# An antibody Fv against Snaclec A5

A histidine on a strand of Snaclec A5, from the viper Macrovipera lebetinus, marks this binding site, along with an acidic patch and several loops. The structures and binding changes described here all come from computation, not from experiment.

Target sequence: DQDCLPGWSSHEGHCYKVFNLDKTWEDAEKFCTEQANSGHLVSIDSKKEANFVAELVSQNIKETRRTDFVWIGLRAEDKRQHCSSEWSDGSSINYQNWIEAESKKCLGLEKQTRYRKWVNLNCGKPYRFTCEI

Starting Fv: VH: QVQLVQSGAEVKKPGSSVKVSCKASGGTLNNYGVSWVRQAPGQGLEYLGWIRPSKGWTKYNEKFKGRVTITADKSTSTAYMELSSLRSEDTAVYYCARDQGPIPPGHAMAYWGQGTMVTVSS VL: DVVMTQSPLSLPVTLGQPASISCRSSQSLLHINFGYLLYWFQQRPGQSPRRLIYKVSNRDSGVPDRFSGSGSGTDFTLKISRVEAEDVGVYYCMQDTHLPPTFGQGTKLEIK

Predicted starting complex, target first:
Amino acid sequence: DQDCLPGWSSHEGHCYKVFNLDKTWEDAEKFCTEQANSGHLVSIDSKKEANFVAELVSQNIKETRRTDFVWIGLRAEDKRQHCSSEWSDGSSINYQNWIEAESKKCLGLEKQTRYRKWVNLNCGKPYRFTCEI
Amino acid sequence: QVQLVQSGAEVKKPGSSVKVSCKASGGTLNNYGVSWVRQAPGQGLEYLGWIRPSKGWTKYNEKFKGRVTITADKSTSTAYMELSSLRSEDTAVYYCARDQGPIPPGHAMAYWGQGTMVTVSS
Amino acid sequence: DVVMTQSPLSLPVTLGQPASISCRSSQSLLHINFGYLLYWFQQRPGQSPRRLIYKVSNRDSGVPDRFSGSGSGTDFTLKISRVEAEDVGVYYCMQDTHLPPTFGQGTKLEIK
């Protein structure tokens, strides 16, 4: 039986690695699938896993900007991402004027919360990322 | 040592579906890849797809896309393969195989089930 | 899909003599992280396949040392130094570097 490759970190039967490469969400996912046939951008299925990933990113990410993000493996299927189909008064949303709403369908971890909070981001922006195998 | 025990042989009509089970004993499937491979009579081996139960990840051979569904039940350490819209050329022995570890090397298809004969006849 | 071509497809061998099976892939099997993901399986009559060799040359536990694997790039070989009666069966190579995994056609080893 074998543990993770050198440079990958083990957690609950999976292996994780932070890559200090800036890629769009789609290119990052492709990169992860090229690392192993079972590879993907990290998915976070529990608080325990979330804490592990946050620590891993904090320990391995290099030379980040003051405001920065790290991709995770979640992308909304809906073209126009928003939390509600109604205004707070219960009226329907009949007019929409979202700037880049379609392109903010991808999720990343926010540096300012030490990578613990998920935020919607423009899928075409290049960010660091974590692969899971 | 893990053993993979598959469900029994099935005889099916064209157009129906079959669901084959694969249960681990003496070990688990949950953290490992599980592949499904078939062998038509007198022929070689053909990959159908794969699941990693811990994350619910699946991959399918595109040849079978739309007809094969692979699932798992972690609580019973059992994987399932369902093949729909059966045709006579789907007559084969269906095998499950568990990877040795979650990551290479030596990982693919280390432990095989006994096989399940599925016969599709009119 | 990566095509795996085995040669010969039928291999009659005299007991105690060596046997050699070739496997050629349509693409390099070198994986960026794992080396060559090339495997050999044995299927004895009436049985499930059994993995013999993983990653070109590594024997699985319980596989006799008369079995050896070698190769690189697109060309791989399984050798049996001295064939025994229990070695009768069909041998398959498989690649797992490229999705989907693909098998060779099989080589049927028989005793003359």

Numbering runs sequentially along each chain, not by an antibody scheme. Binder residues are marked heavy or light.

That histidine, target H14, initially meets heavy R52, S54, K55 and W57. Heavy K55 also forms salt bridges with target D45, E49 and E132, while heavy I103 rests on target C15 and I133. Light N33 and F34 cover target L5, and light D96 hydrogen-bonds to target N37.

## The heavy loops and the target's N-terminal region

Which is predicted to bind more tightly, heavy N31V/D99S or the starting design? The mutant is, and it becomes the current lead. Heavy position 31, in CDR-H1, only grazes target E12 and G13 as either asparagine or valine, and heavy 99, in CDR-H3, has no lasting contact. Heavy I103 gains packing on target Q2, while heavy R52 loses its hydrogen bond to target H14. These contacts do not readily explain the gain.

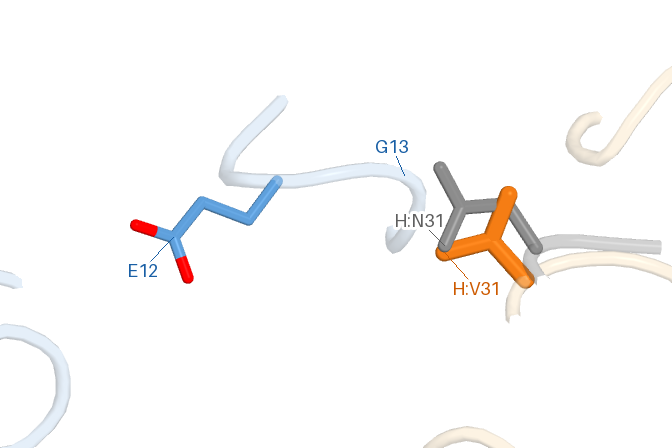
Heavy N31V beside target E12 and G13, with the old side chain gray, the new one orange and target residues blue. Dashes in these pictures mark polar contacts in a single prediction; some don't hold up in repeat predictions, and the text doesn't count them.

What is the likely effect of heavy V31Y/W57R/P105F with light I32Y? A large predicted loss in binding, and the Fv can no longer be placed reliably. In the lead, heavy W57 of CDR-H2 lies against target H14, S38, H40, E132 and I133. Trading that broad ring for a flexible, charged chain may be costly, but the other changes could share the blame.

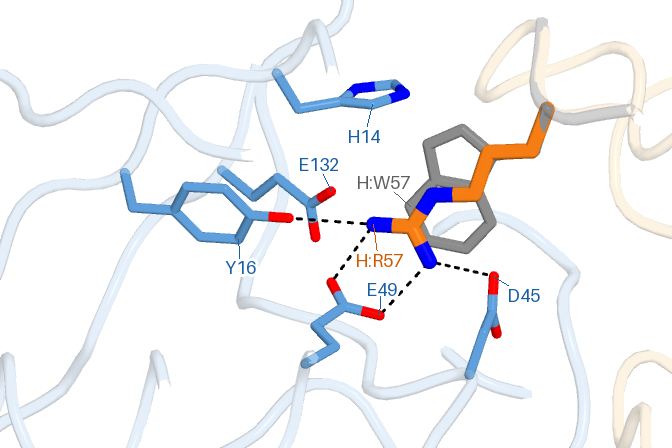
Heavy W57R with target H14, Y16, D45, E49 and E132, the old binder laid onto the new pose.

Does heavy I103T/P105Y give the target a stronger partner? No, an equivalent one is predicted, so the lead stays. In CDR-H3, threonine exchanges isoleucine's packing on target Q2, G13, H14 and C15 for a hydrogen bond to the target D3 backbone. Tyrosine bonds to the backbone of target A36, N37 and S38, where proline had no stable contact. Light D96 and L99 lose contacts with target N37, so gains and losses may cancel.

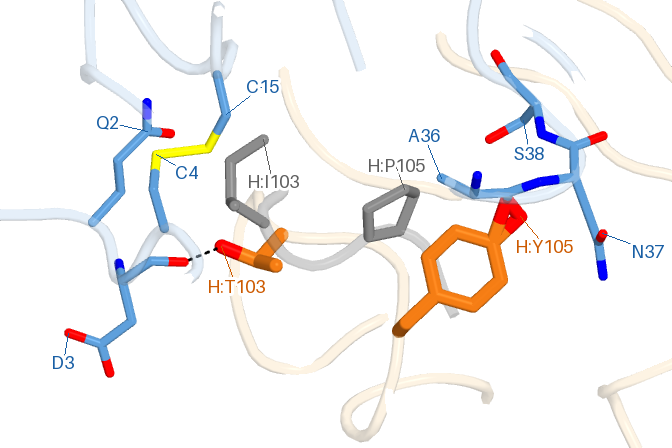
Heavy I103T/P105Y with target Q2, D3, C15 and A36 to S38.

Does heavy I103S/P105I disrupt association? No, predicted association is unaffected. The small serine only brushes target G13 and I133, but the new isoleucine settles against target D3, C4 and C15. One CDR-H3 position may be taking over the other's hydrophobic role.

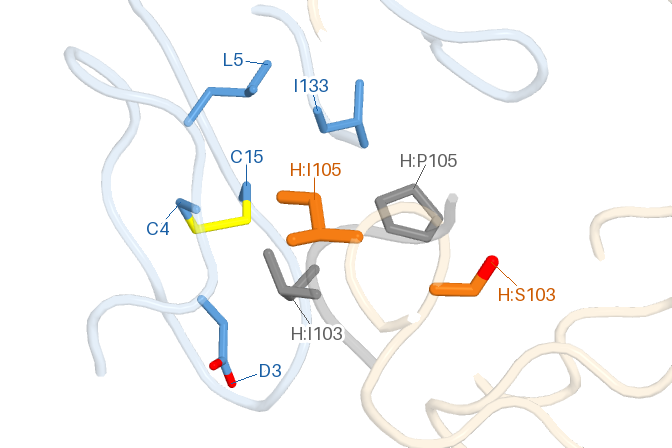
Heavy I103S/P105I with target D3, C4, C15 and I133, the old binder laid onto the new pose.

Which should bind more tightly, heavy V31N/S99D/Q100K/P105D or the current lead? The prediction favors the lead. Of the new residues, only heavy D105 reaches the target, skimming Q2, and heavy W57 and I103 both stop packing against target H14. Undoing the earlier changes, or adding carboxylates near an acidic N-terminus, could account for the loss.

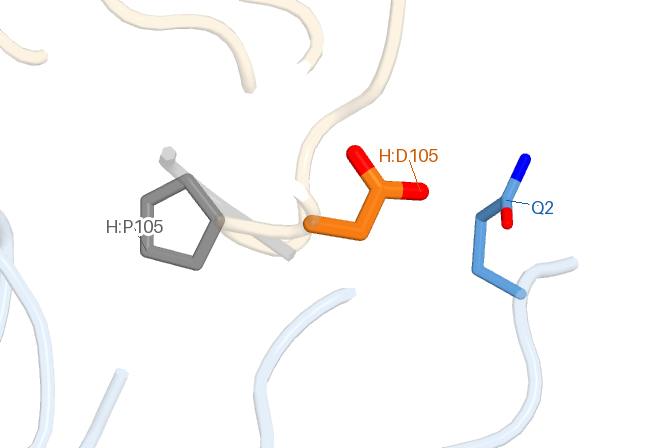
Heavy P105D near target Q2, the old binder laid onto the new pose.

## The target's N37 loop and the surface around H40

What is heavy I103W with light L99T likely to do? It weakens predicted binding. Tryptophan spreads across target Q2 to L5, W8, C15 and I133, while the shorter threonine in CDR-L3 gives up leucine's packing on target N37. The ring may fit awkwardly, or the leucine may matter; either way, broader contact does not guarantee a better design.

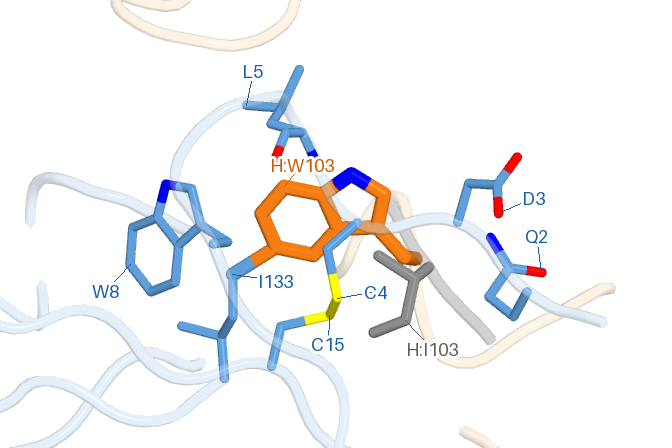
Heavy I103W among target Q2 to L5, W8, C15 and I133.

Would heavy W57H with light D96Q make a stronger partner? No, a far weaker one is predicted. Histidine hydrogen-bonds to target S38 and H40 but lacks tryptophan's packing on target H14, E132 and I133. In CDR-L3, glutamine keeps the backbone hydrogen bond to target N37 and loses the side-chain one. Weakening both patches together may explain the size of the drop.

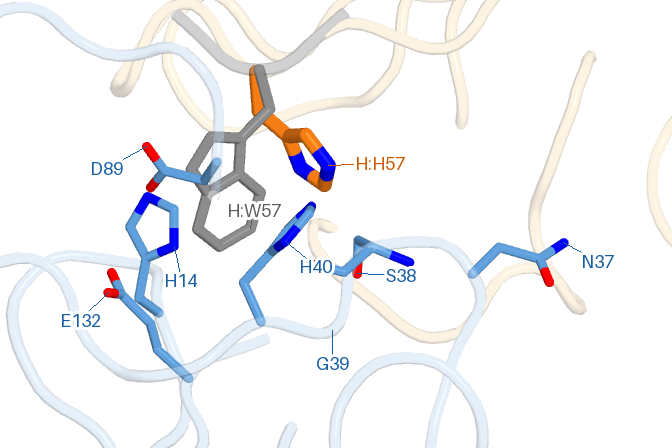
Heavy W57H with target H14, S38, H40, D89 and E132.

Does heavy V31N/Q100K/H107N with light P101Y disturb association? No, modelled binding stays about level. Heavy N31 packs against target G13, and heavy K100 remains out of contact. From previously idle positions, heavy N107 hydrogen-bonds to target Q2 and light Y101 to target N37. Light D96 loses a bond to that same asparagine, so the tyrosine may merely replace it.

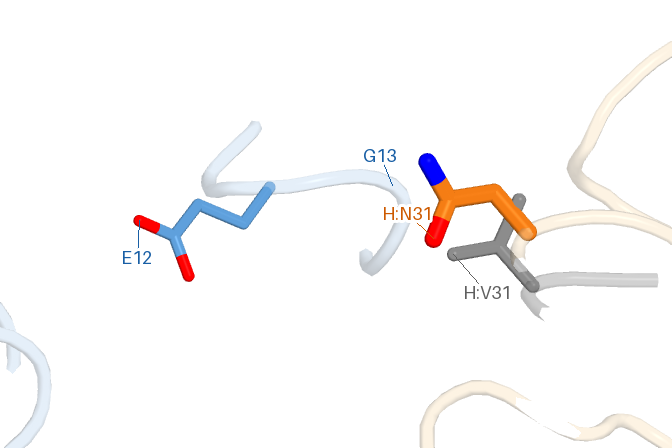
Heavy V31N beside target E12 and G13.

Between heavy W57H/P102H and the current lead, which binds more tightly? Neither; they are predicted to be equivalent. Heavy H57 retains packing only on target H40, while heavy H102 stacks against and hydrogen-bonds to target D1, where proline just grazed target Q2 and G13. Losing the tryptophan is therefore tolerable here, perhaps because the new contact compensates or because light D96 remains.

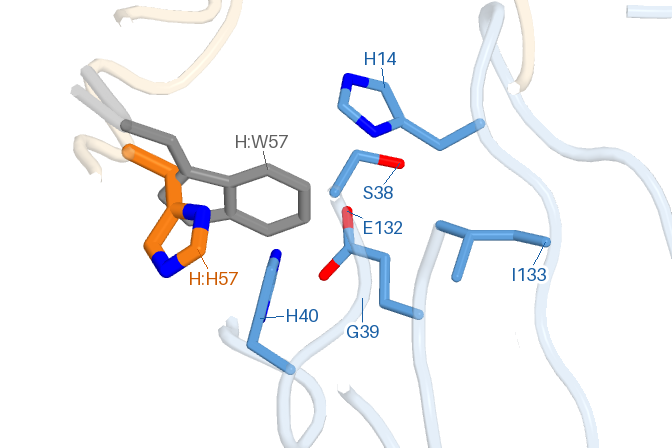
Heavy W57H with target H14, S38 to H40, E132 and I133.

What should we expect from heavy W57Y with light I32Y? A large loss in predicted binding, with no dependable arrangement of the complex. Tyrosine is aromatic but may not cover the tryptophan's patch. Alternatively, a bulky ring may not suit CDR-L1, where light I32 only skims target E34. Both mutants carrying light I32Y also alter heavy W57, so the causes cannot be separated.

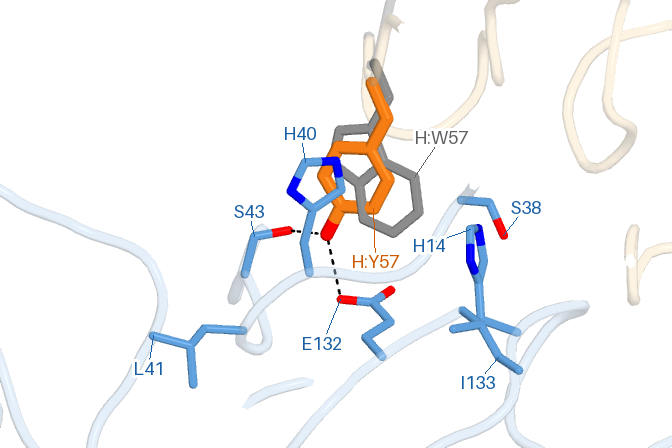
Heavy W57Y with target H14, S38, H40, E132 and I133.

Does the target gain a stronger partner from heavy S99A/P105T? No, the computed binding is equivalent. Heavy position 99 still makes no lasting contact, while threonine adds packing on target A36 and N37. That may be offset as heavy I103 shifts from target Q2 and H14 toward D3, and light D96 drops a hydrogen bond to target N37.

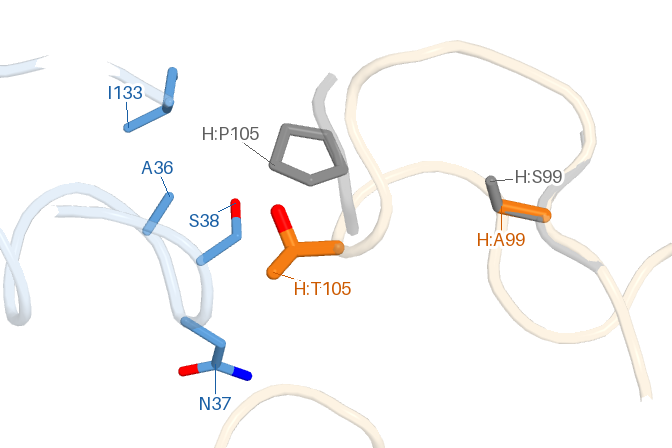
Heavy S99A/P105T with target A36, N37, S38 and I133.

Does heavy W57T/K59Q disrupt association? Yes, severely in the prediction, which yields no trustworthy pose. Threonine is probably too small to replace the tryptophan's surface. Heavy K59 only brushes target N37 and H40 in the lead, making it the less likely cause, though its charge could matter.

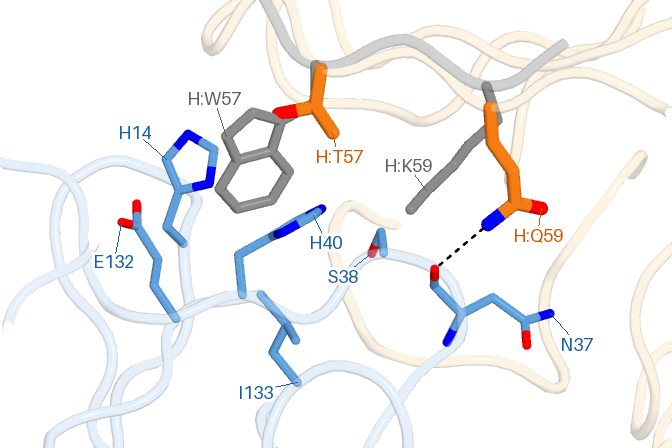
Heavy W57T/K59Q with target H14, N37, S38, H40, E132 and I133.

## CDR-H3 and its neighbors

Compare heavy V31N/P105S with the current lead: which holds the target more tightly? The lead is predicted to. Asparagine grazes target E12 and G13 as valine does, and serine, like proline, finds no stable partner. Heavy I103, however, leaves target Q2, H14 and C15 for I133. A shift in CDR-H3 may be responsible, though neither change is tested alone.

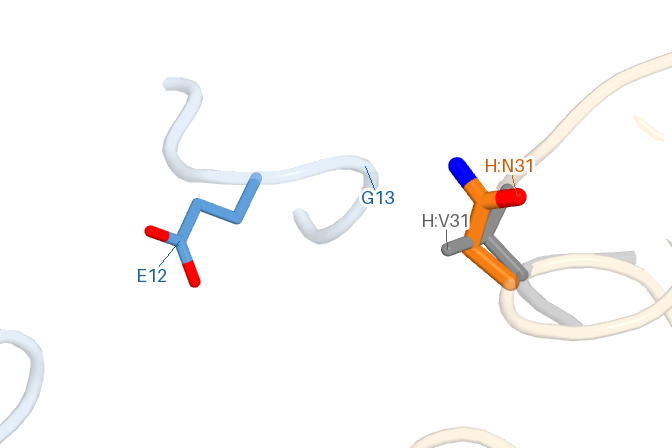
Heavy V31N next to target E12 and G13.

What is the likely effect of heavy T58K/P105T? A predicted gain in binding, making this mutant the current lead. Heavy T105 hydrogen-bonds to the backbone of target A36, a bond proline cannot donate. Light H31 and T97 gain bonds to target N37 as light D96 loses one. Heavy position 58, in CDR-H2, has no persistent contact before or after. Yet heavy P105T brings no gain alongside S99A, so threonine cannot take sole credit.

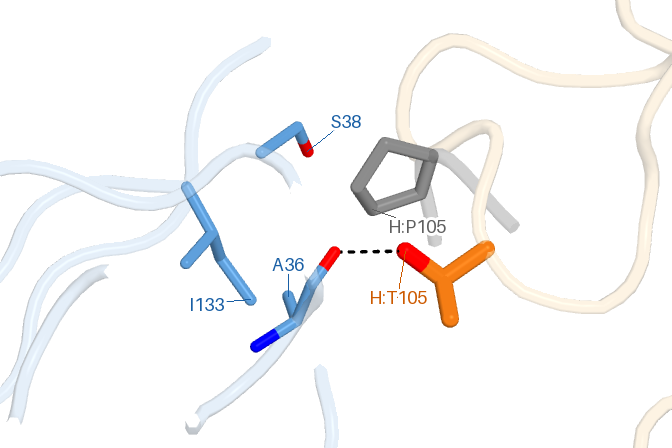
Heavy P105T with target A36, S38 and I133.

Does heavy G33H/H107N/A110G with light D96E offer a stronger partner? Yes, a slightly stronger one is predicted, and it becomes the lead. In CDR-H1, histidine packs against and hydrogen-bonds to target S38, which glycine does not reach. The longer light E96 restores a side-chain bond to target N37, while light H31 and T97 lose theirs. Heavy positions 107 and 110 stay out of contact. This partial exchange of bonds may explain the modest gain.

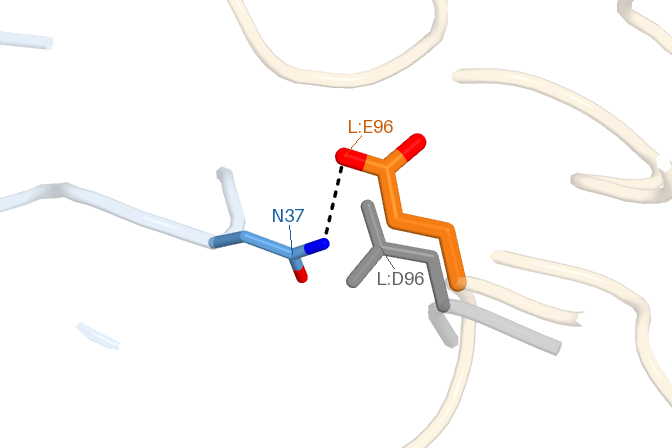
Light D96E beside target N37.

## The whole interface

This last mutant is the best overall, with predicted binding far better than the start. It carries heavy N31V/G33H/T58K/D99S/P105T/H107N/A110G and light D96E.

Final Fv: VH: QVQLVQSGAEVKKPGSSVKVSCKASGGTLNVYHVSWVRQAPGQGLEYLGWIRPSKGWKKYNEKFKGRVTITADKSTSTAYMELSSLRSEDTAVYYCARSQGPIPTGNAMGYWGQGTMVTVSS VL: DVVMTQSPLSLPVTLGQPASISCRSSQSLLHINFGYLLYWFQQRPGQSPRRLIYKVSNRDSGVPDRFSGSGSGTDFTLKISRVEAEDVGVYYCMQETHLPPTFGQGTKLEIK

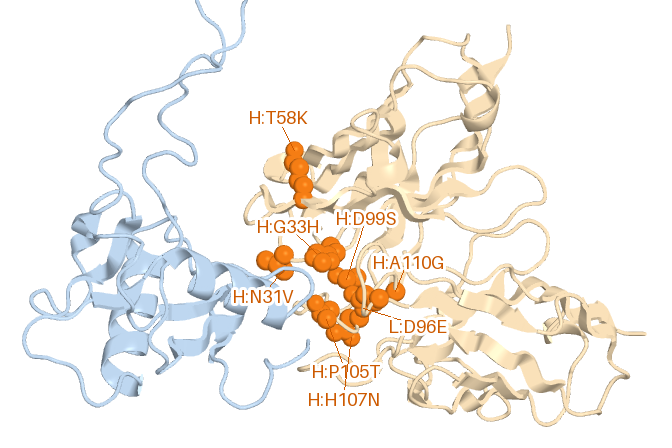
The final complex, with the target pale blue, the binder pale orange and side chains that differ from the start as orange spheres.

The predictions favor a broad aromatic side chain, tryptophan, at heavy 57, against target H14, S38, H40, E132 and I133. Around it, heavy W50, R52 and S54 engage target S38 or H14, and heavy K55 meets the acidic patch. These neighbors, like light N33 and F34 on target L5, are never varied, so their value is inferred from contacts alone.

Along target A36 to S38, the favored design uses hydrogen-bonding side chains: heavy H33, heavy T105 and light E96, supported by packing from light L99. Heavy I103 supplies a medium-sized hydrophobe near target C4 and C15, although smaller residues are tolerated there when heavy 105 adds contacts.

The predictions argue against replacing heavy W57 without compensation, or giving up light-chain contacts with target N37 simply to add bulk elsewhere. Mutants with tyrosine at light 32, tryptophan at heavy 103, or aspartate or serine at heavy 105 also fare worse. Since every mutant combines changes, these preferences are firmer for the combinations than for any single residue.